Our target today is a bacterial toxin, possibly one domain of a longer protein, and this is the chain we work with: MYELSLAAAEDIETIFVESIARFGVQQTEVYVEDLQNCLLLLGEHPGMGRIADDIRTDYRAFPHQSHVIYYQEEADRIFVVRVLHKHMDAINTFQLFSGVGPSQAIDI

The binder is a nanobody, a single antibody domain that reaches its target mainly through three loops, CDR1, CDR2 and CDR3. We start from this one: QVQLQESGGGLVQAGGSLRLSCVASGRISSSDAMVWFRQAPGKERKFVAAIFRLSNNYAESVKGRFTISRDNAKNTVHLQMNSLKPEDTAVYYCHSFVSKTREKYWGKGTQVTVSS

Structure prediction before any mutation:
């Protein structure tokens, strides 16, 4: 199981909108389905991501396509903090925002 | 019900190569994640590589040396392992995760032993 922060949900919505504009609806649906499957798999096996203590204590990172999923391991799920493009400077991004908003649960 | 059978393990000298296969005896959708894990004696099972519909992912310790691939027509996933090191010695497990039903399938594993 996984839970999205408000920031991560916004990240995914932005990816969706930008992908439709660039690649069309059908290709975007495949990309979003793959991302959802990846998040579900990470929820089952949180250790798949590398330890990302360079960004923040207790963070893990898992690259997926052109993005990196940043998350924390919880007891029986992951908490997805951000989904950022692989070329973004994650350290600066997290420093500028200082944290994440309230969490939003998505149970699929 | 899906059953997974790994093959291709064995004894190899450091620097050598092996190709692992995982054959599913049930129907696996091309959108389902297929994953290789490995477990060294006395250690926890660790992620090696995953294949999704549009992407492949690797543990840092194997990146550049291992390649995961899928042949959906044969319901088979492969792990090409090059430049093998003694640290790669482990039982390698194939794992299938069916996202729609959240069903999880594991193979029985295949032993890989890399001698120096």
């Amino acid at each position: 199981m996984y839970e999205l922060s408000l920031a991560a949900a916004e990240d995914i919505e932005t990816i969706f909108v930008e992908s439709i504009a660039r690649f069309g609806v059908q290709q975007t649906e495949v990309y979003v389905e793959d991302l959802q499957n990846c998040l579900l798999l990470l929820g089952e096996h949180p250790g798949m991501g590398r330890i990302a203590d360079d960004i923040r204590t207790d963070y893990r990172a898992f690259p997926h396509q052109s993005h990196v999923i940043y998350y924390q391991e919880e007891a029986d799920r992951i908490f997805v903090v951000r989904v950022l493009h692989k070329h973004m400077d994650a350290i600066n991004t997290f420093q500028l925002f200082s944290g994440v908003g309230p969490s939003q649960a998505i149970d699929i | 019900q899906v059953q997974l059978q790994e093959s291709g393990g064995g004894l190899v000298q450091a620097g050598g190569s092996l190709r692992l296969s995982c054959v599913a005896s049930g129907r696996i959708s091309s959108s389902d994640a297929m994953v290789w894990f490995r477990q060294a004696p006395g250690k926890e099972r660790k992620f090696v590589a995953a294949i999704f519909r549009l992407s492949n992912n690797y543990a840092e310790s194997v990146k550049g040396r291992f390649t995961i691939s899928r042949d959906n027509a044969k319901n088979t996933v492969h792990l090409q392992m090059n430049s093998l090191k003694p640290e790669d010695t482990a039982v390698y497990y194939c794992h299938s995760f069916v996202s729609k039903t959240r069903e999880k399938y594991w193979g029985k594993g295949t032993q890989v032993t890399v001698s120096s």

Residue numbers simply count along each chain, so they are not a standard antibody numbering. Every structure and every outcome you will hear about is computed from modelled interfaces; nobody has measured any of it at the bench.

Let's look at the site. Most of it is a helix on the toxin, running from E33 to M48, with a strand beside it carrying F62, P63 and H64. There is a greasy strip, L40, L41, M48 and F62, and there is acid around it: E33, D34 and E44. In the starting model, the binder's V35, F52 and F97 all pack on the target's L41. R53 pairs with E33, K104 pairs with E44, and framework residues F37, F47 and W106 cover H45 and M48.

If we introduce A33S/L54V/N57L/R102Y, what we should see is steady binding, by prediction, so the parent stays. The binder settles in a different pose. S33 now hydrogen-bonds to the target's E13, and Y102 packs on I12, V32 and Q36. Against that, V54 loses the contacts L54 had with V30, Y31, D34 and Q65, and L57 gives up N57's bond to the backbone of P63. New contacts may simply be paying for lost ones.

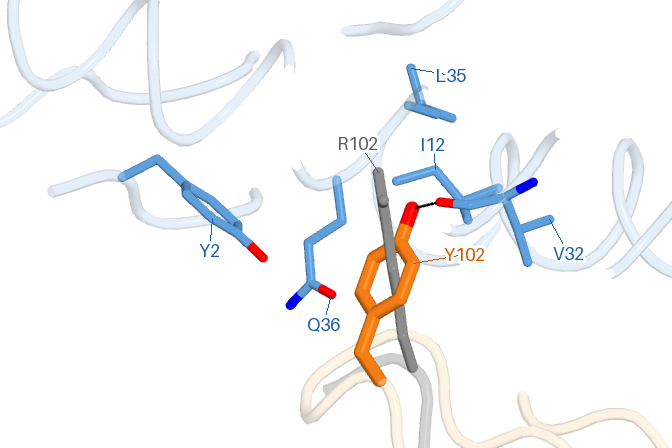
R102Y with the old binder laid onto the new pose, near target residues I12, V32 and Q36; old side chain gray, new one orange, target blue. Throughout, dashed lines are the polar contacts of just the one model drawn; the text counts only contacts that most of the models share.

Honestly, the R102K mutant looks like an improvement in the predictions, and it becomes the parent. Position 102 is in CDR3. The arginine only grazes the target's M1 and L40, and the lysine has no steady contact at all. Both carry a positive charge, so the contacts don't explain the gain.

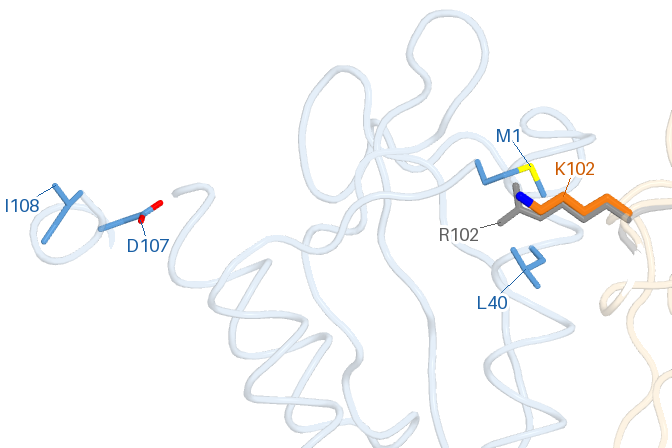
R102K in CDR3, near target residues M1, L40, D107 and I108.

If F52W/R53F is applied to the binder, predicted binding will go down, and by a lot. Both residues are in CDR2. W52 still packs on C38, L41 and F62, just as F52 does. F53 keeps R53's packing on V30, but the backbone hydrogen bonds from positions 53 and 54 to D34 both disappear. Losing that polar anchor probably hurts, though we can't divide the blame between the two mutations. The parent stays.

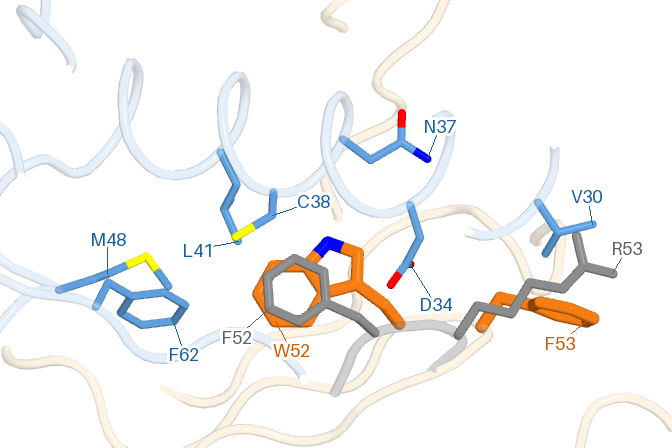
F52W and R53F in CDR2, near target residues V30, D34, C38, L41 and F62.

V35I/L54V/N57Q/H95G probably impairs binding, and the predicted loss is large. In the parent, V35 packs on L41, L54 lies across V30, Y31, D34 and Q65, N57 bonds to the backbone of P63, and H95 bonds to H45. The model of this mutant is too uncertain to show what replaces them. H95G does remove a whole side chain that can hydrogen-bond, which may contribute. We keep the parent.

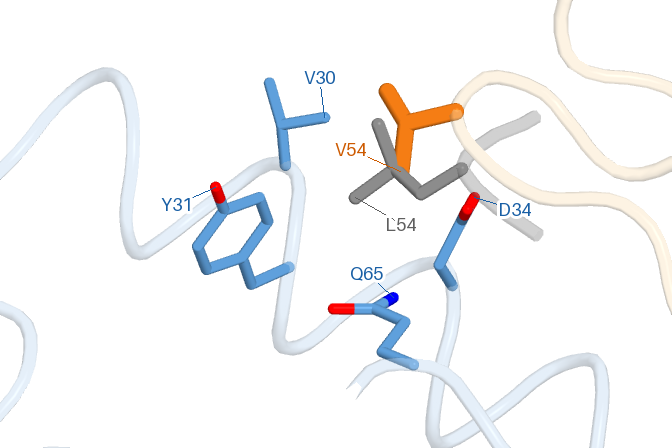
L54V in CDR2, near target residues V30, Y31, D34 and Q65.

Mutant: S31K/R53K/L54N/N57L; predicted classification: strongly affinity-reducing. S31 in CDR1 gives a backbone hydrogen bond to N37, and the other three are CDR2 residues touching V30, D34 and F62, among others. Again the modelled pose can't be trusted in detail. L54N swaps a greasy side chain for a polar one where the parent packs on V30 and Y31, and that is a plausible part of the problem. The parent holds.

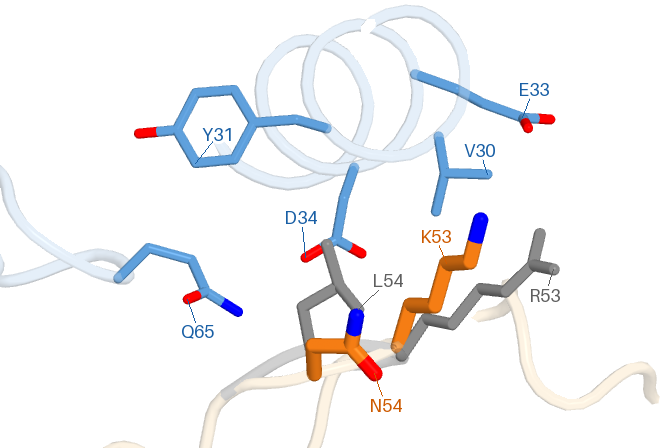
L54N and R53K, with the variant laid onto the earlier design's pose, near target residues V30, Y31, E33, D34 and Q65.

If we introduce A33F/V35P/F52Y/K104D, what we will see is much looser binding, according to the model. The clearest change is at 104 in CDR3. The parent's K104 forms a salt bridge with the target's E44, and aspartate puts a negative charge in its place. That may well cost something, but there is no reliable pose to check it against, and three other mutations came along. The parent stays.

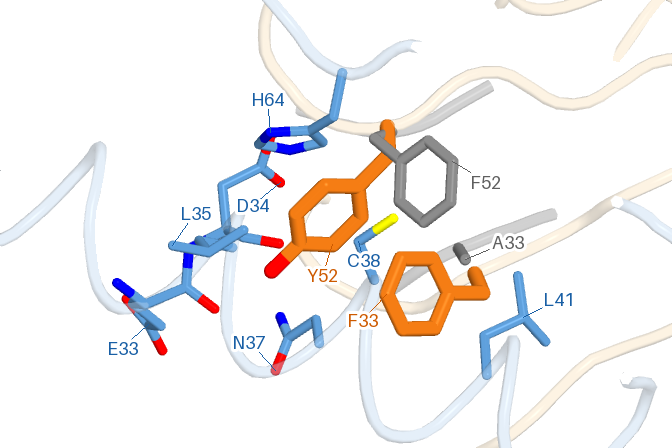
F52Y and A33F, with the variant laid onto the earlier design's pose, near target residues N37, C38, L41 and H64.

Honestly, the V35L/F52H/L54T/F97N mutant looks like a big step backward, in prediction. In the parent, V35, F52 and F97 all pack on L41, and L54 packs on V30 and Y31 nearby. Here F52H, L54T and F97N each bring in a more polar side chain, so a weakened greasy core is a fair guess. The model can't place the result confidently, and we go back to the parent.

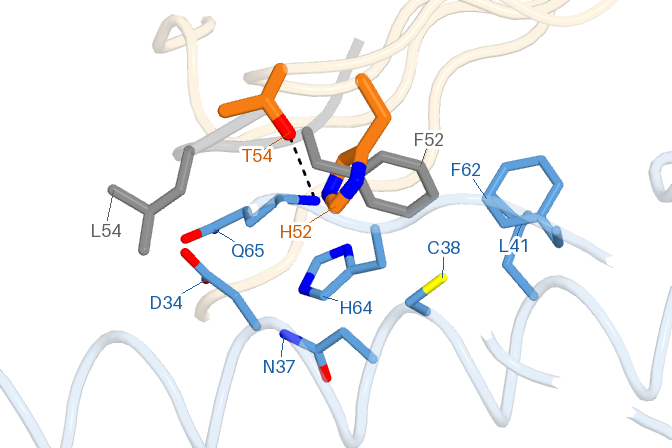
F52H and L54T in CDR2, near target residues D34, C38, L41, F62 and Q65.

If F52M/K104N is applied to the binder, binding is expected to go down, a plain loss rather than a dramatic one. This time we can read the interface. M52 packs on N37 and C38 but lets go of L41 and F62, while A33 picks up L41. N104 hydrogen-bonds to E44, but being uncharged it can't keep the salt bridge. The bonds from L54 to D34 and from N57 to P63 go too. The parent stays.

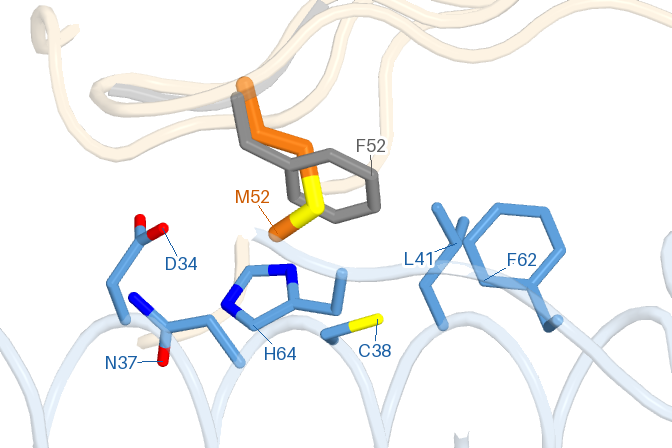
F52M in CDR2, near target residues N37, C38, L41 and F62.

F52Y/S55L/F97Y/K100D probably impairs binding, with a large predicted drop. K100, in CDR3, makes a salt bridge with E33 in the parent, and K100D reverses its charge, so repulsion is a reasonable suspicion. Meanwhile F52 and F97 both become tyrosine, and S55, which packs on Q65, becomes leucine. With no dependable pose, we can't rank those effects. The parent is unchanged.

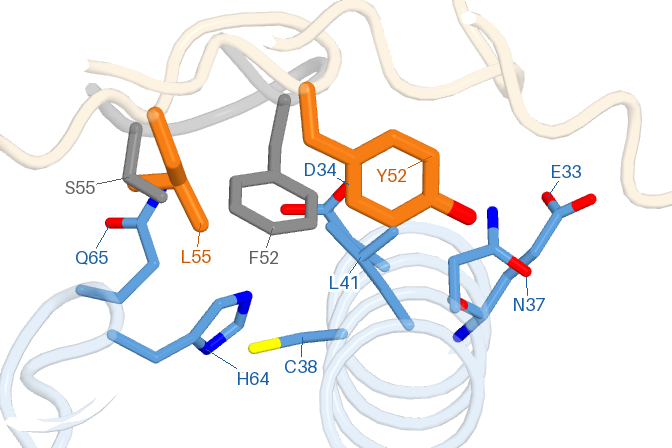
F52Y and S55L, with the variant laid onto the earlier design's pose, near target residues D34, C38, L41, H64 and Q65.

Mutant: R53N/L54P/N57D/S99W; predicted classification: strongly affinity-reducing. The pose shifts. N53 barely reaches D34, and P54 keeps V30 and D34 but drops Y31 and Q65. D57 gains a hydrogen bond to H64 and gives up the one to P63. W99 still packs on N37, without S99's hydrogen bond. One new polar contact apparently doesn't cover the losses across CDR2. We keep the parent.

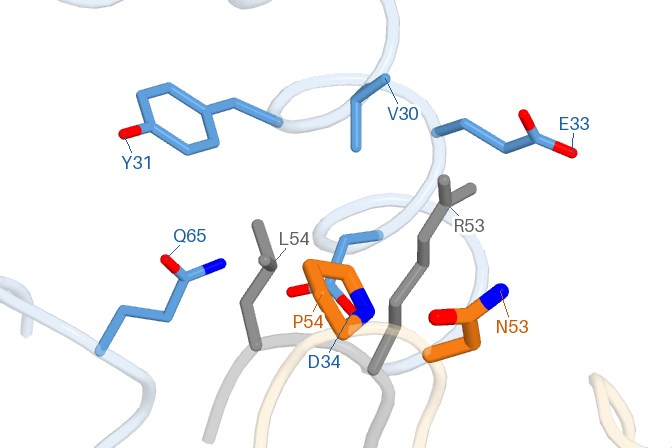
L54P and R53N in CDR2, near target residues V30, Y31, D34 and Q65.

If we introduce S31D/F52Y/F97L/S99Y, what we will see is far looser binding, or so the model says. D31 keeps its backbone bond to N37 but places a negative charge close to the target's E33, which is an obvious candidate for the trouble. Y52 still packs on L41 and loses F62. L97 holds L40 and L41 but not E44, and Y99 trades S99's hydrogen bond for packing on L40. The parent stays.

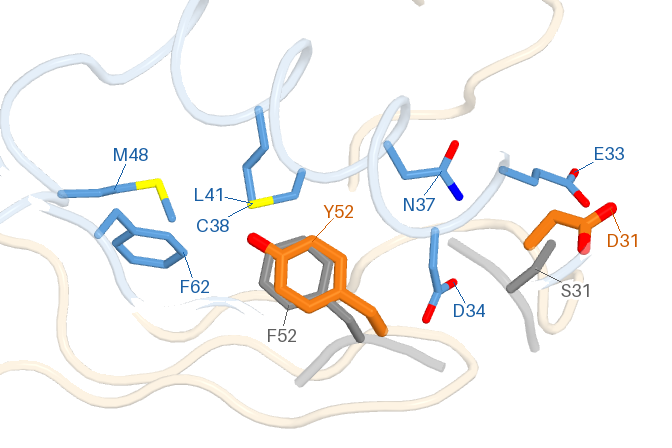
F52Y and S31D, near target residues E33, N37, C38, L41 and F62.

Honestly, the V35S/R53A mutant looks like a large step backward on the computed ranking. S35, in CDR1, has no steady contact where V35 packs on L41, and F97 loses L41 as well. A53 keeps the backbone bond to D34 but not the packing on V30. Serine is smaller and more polar than valine, so the likely weak spot is L41, though R53A may share the blame. The parent holds.

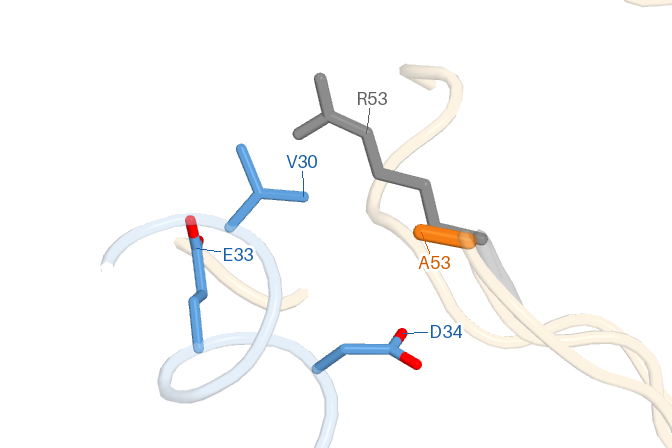
R53A in CDR2, near target residues V30, E33 and D34.

If F52L/K102I is applied to the binder, predicted binding will go down sharply. L52 keeps only C38, losing L41 and F62. I102 packs on L40 and A33 gains L41, yet R53's backbone bond to D34 and S55's packing on Q65 are gone. K102I also removes a positive charge close to an acidic surface. Either mutation could be responsible, and the parent stays.

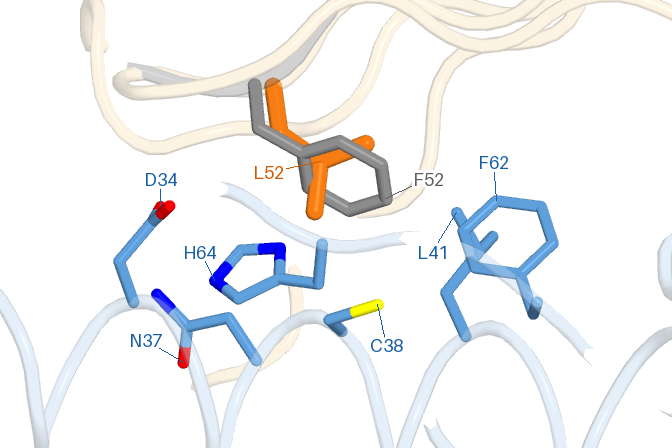
F52L in CDR2, near target residues C38, L41, F62 and H64.

A33P/F52I/F97L/K104E probably improves binding, by a plain predicted margin, and it becomes the new parent. P33 packs on N37, I52 on D34 and C38, and L97 on L40 and L41. E104 sits close to E44, like charge near like charge, but it hydrogen-bonds to H45. R53 now forms a salt bridge with D34, which may help offset that repulsion. Four mutations arrive together, so none can claim the credit alone.

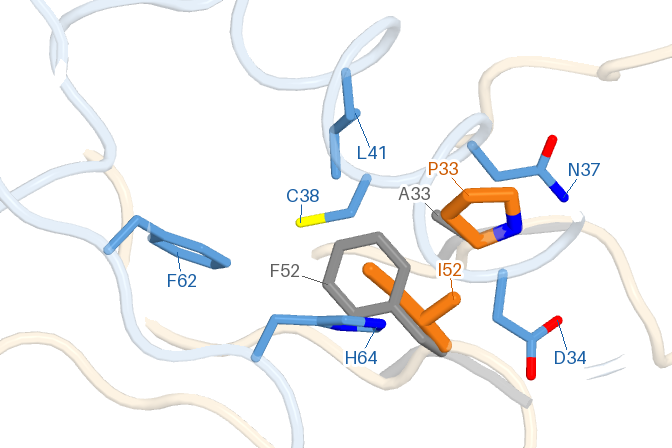
F52I and A33P, near target residues D34, N37, C38 and L41.

Mutant: E104D; predicted classification: affinity-neutral. The charge is the same and the side chain is slightly shorter. D104 loses the packing on E44 and the bond to H45, while P33 gains L41 and L97 gains E44. Those changes may cancel out. The parent keeps E104.

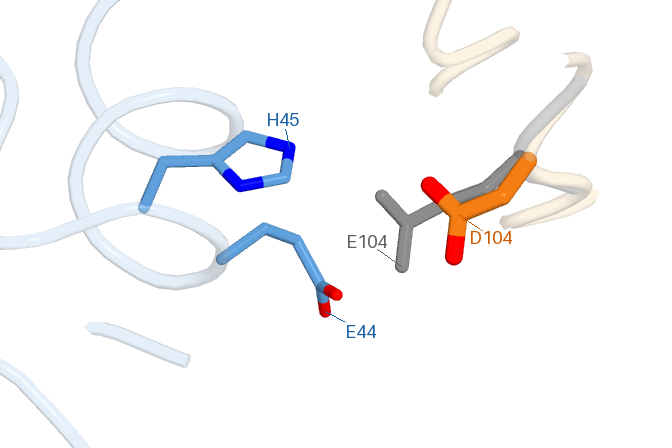
E104D in CDR3, near target residues E44 and H45.

If we introduce R53G/S99G, what we will see is tighter binding, the model predicts, and this pair is carried forward. The cost looks real: R53's salt bridges with E33 and D34 vanish, along with S99's bond to N37 and E104's to H45. But P33 now reaches L41, and I52 reaches both L41 and F62. Perhaps the better greasy packing outweighs the lost polar contacts. We can't separate the two glycines.

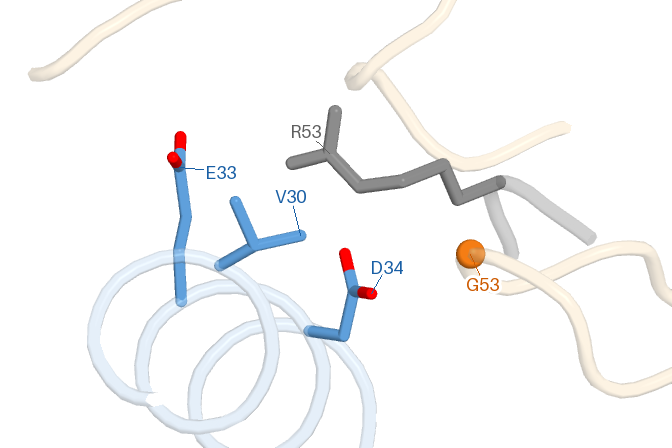
R53G in CDR2, near target residues V30, E33 and D34.

Honestly, the S31P/S55Y mutant looks like a step backward, a plain one in the predictions. S55 packs on Q65 and its side chain bonds to that residue's backbone. Y55 keeps the packing and loses the bond, which is a likely part of the cost. P31, like S31, only brushes the target. The parent stays.

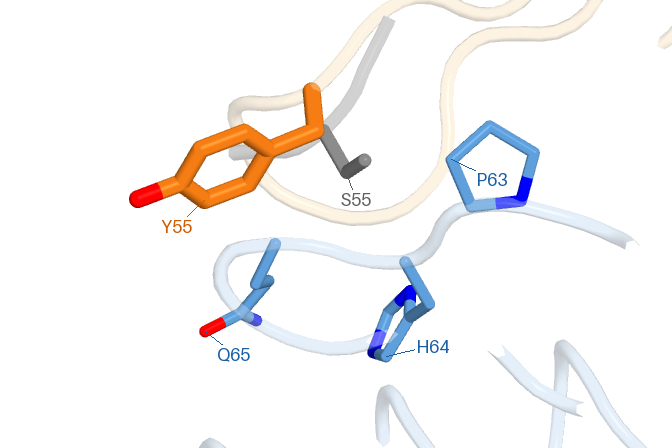
S55Y in CDR2, near target residues P63, H64 and Q65.

If S31F/I52L/L54R/S55F is applied to the binder, binding is predicted to go down, and far down. F31 packs on E33, but L52 loses H64, and F55, which can't hydrogen-bond through its side chain, loses the backbone of Q65. K102's salt bridge with E33 goes as well. Losing those polar contacts probably matters, though four mutations share the result. We keep the parent.

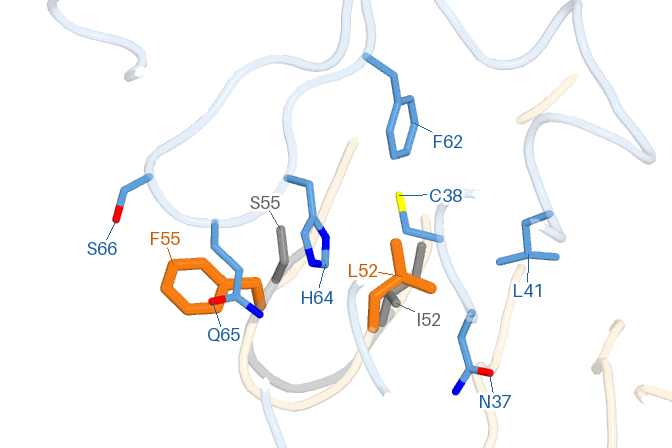
I52L and S55F in CDR2, near target residues C38, L41, F62, H64 and Q65.

I52Y/N57W probably impairs binding, with a large predicted loss. In the parent, I52 packs on C38, L41, F62 and H64, and N57 packs on F62. Both replacements are bulkier aromatics, so crowding is possible, but the modelled pose is too unsure to confirm it. The parent stands.

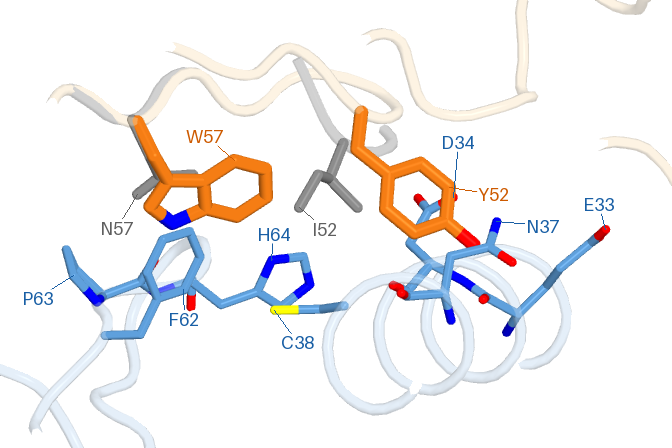
I52Y and N57W, with the variant laid onto the earlier design's pose, near target residues C38, F62, P63 and H64.

So the best design is the parent we have just kept. It carries A33P, F52I, R53G, F97L, S99G, R102K and K104E, and it is predicted to bind far better than the start: QVQLQESGGGLVQAGGSLRLSCVASGRISSSDPMVWFRQAPGKERKFVAAIIGLSNNYAESVKGRFTISRDNAKNTVHLQMNSLKPEDTAVYYCHSLVGKTKEEYWGKGTQVTVSS

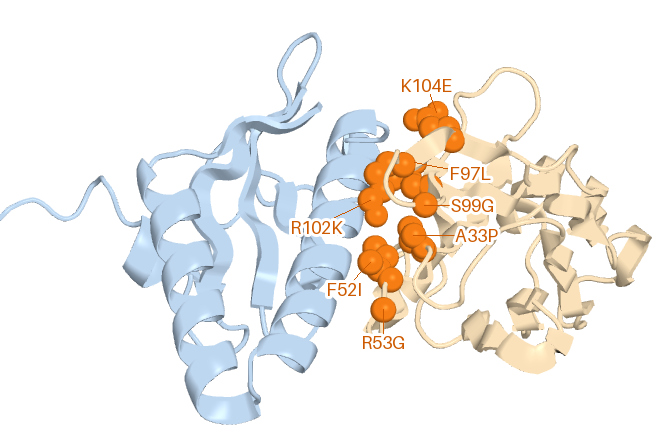
The whole final complex, target pale blue and binder pale orange, with the side chains that differ from the start as orange spheres.

What does this target want from a binder? The predictions favor a compact greasy cluster over L41: P33, V35, I52 and L97, with F37 and F47 covering M48. Position 52 did best as isoleucine, within a group; tryptophan, tyrosine, histidine, methionine and leucine all appeared in losing designs. V35 is best left alone, since every replacement came in a design that fell far behind, although never by itself.

Around that cluster, keep small polar residues where they already work. S55 bonds to the backbone of Q65, and its larger replacements all came with losses. N57 packs on F62; leucine there was tolerated once, in a mixed group, and no replacement came with a gain. At 53 and 99, glycine came with a gain, but only in the later background and only as a pair.

As for charge, a lysine at 102 suits the acidic side of the site. It is the one gain here that a single mutation earns, and in the final model it pairs with E33. Be wary of negative charge near E33, as in S31D and K100D, though neither was tested alone. Position 104 is the caution against a simple rule: glutamate sits beside E44 in the best design, and aspartate does about as well there, yet K104D came with a large loss in the earlier background. The predictions favor judging a charge by its surroundings, and testing mutations singly when you want to know which one matters.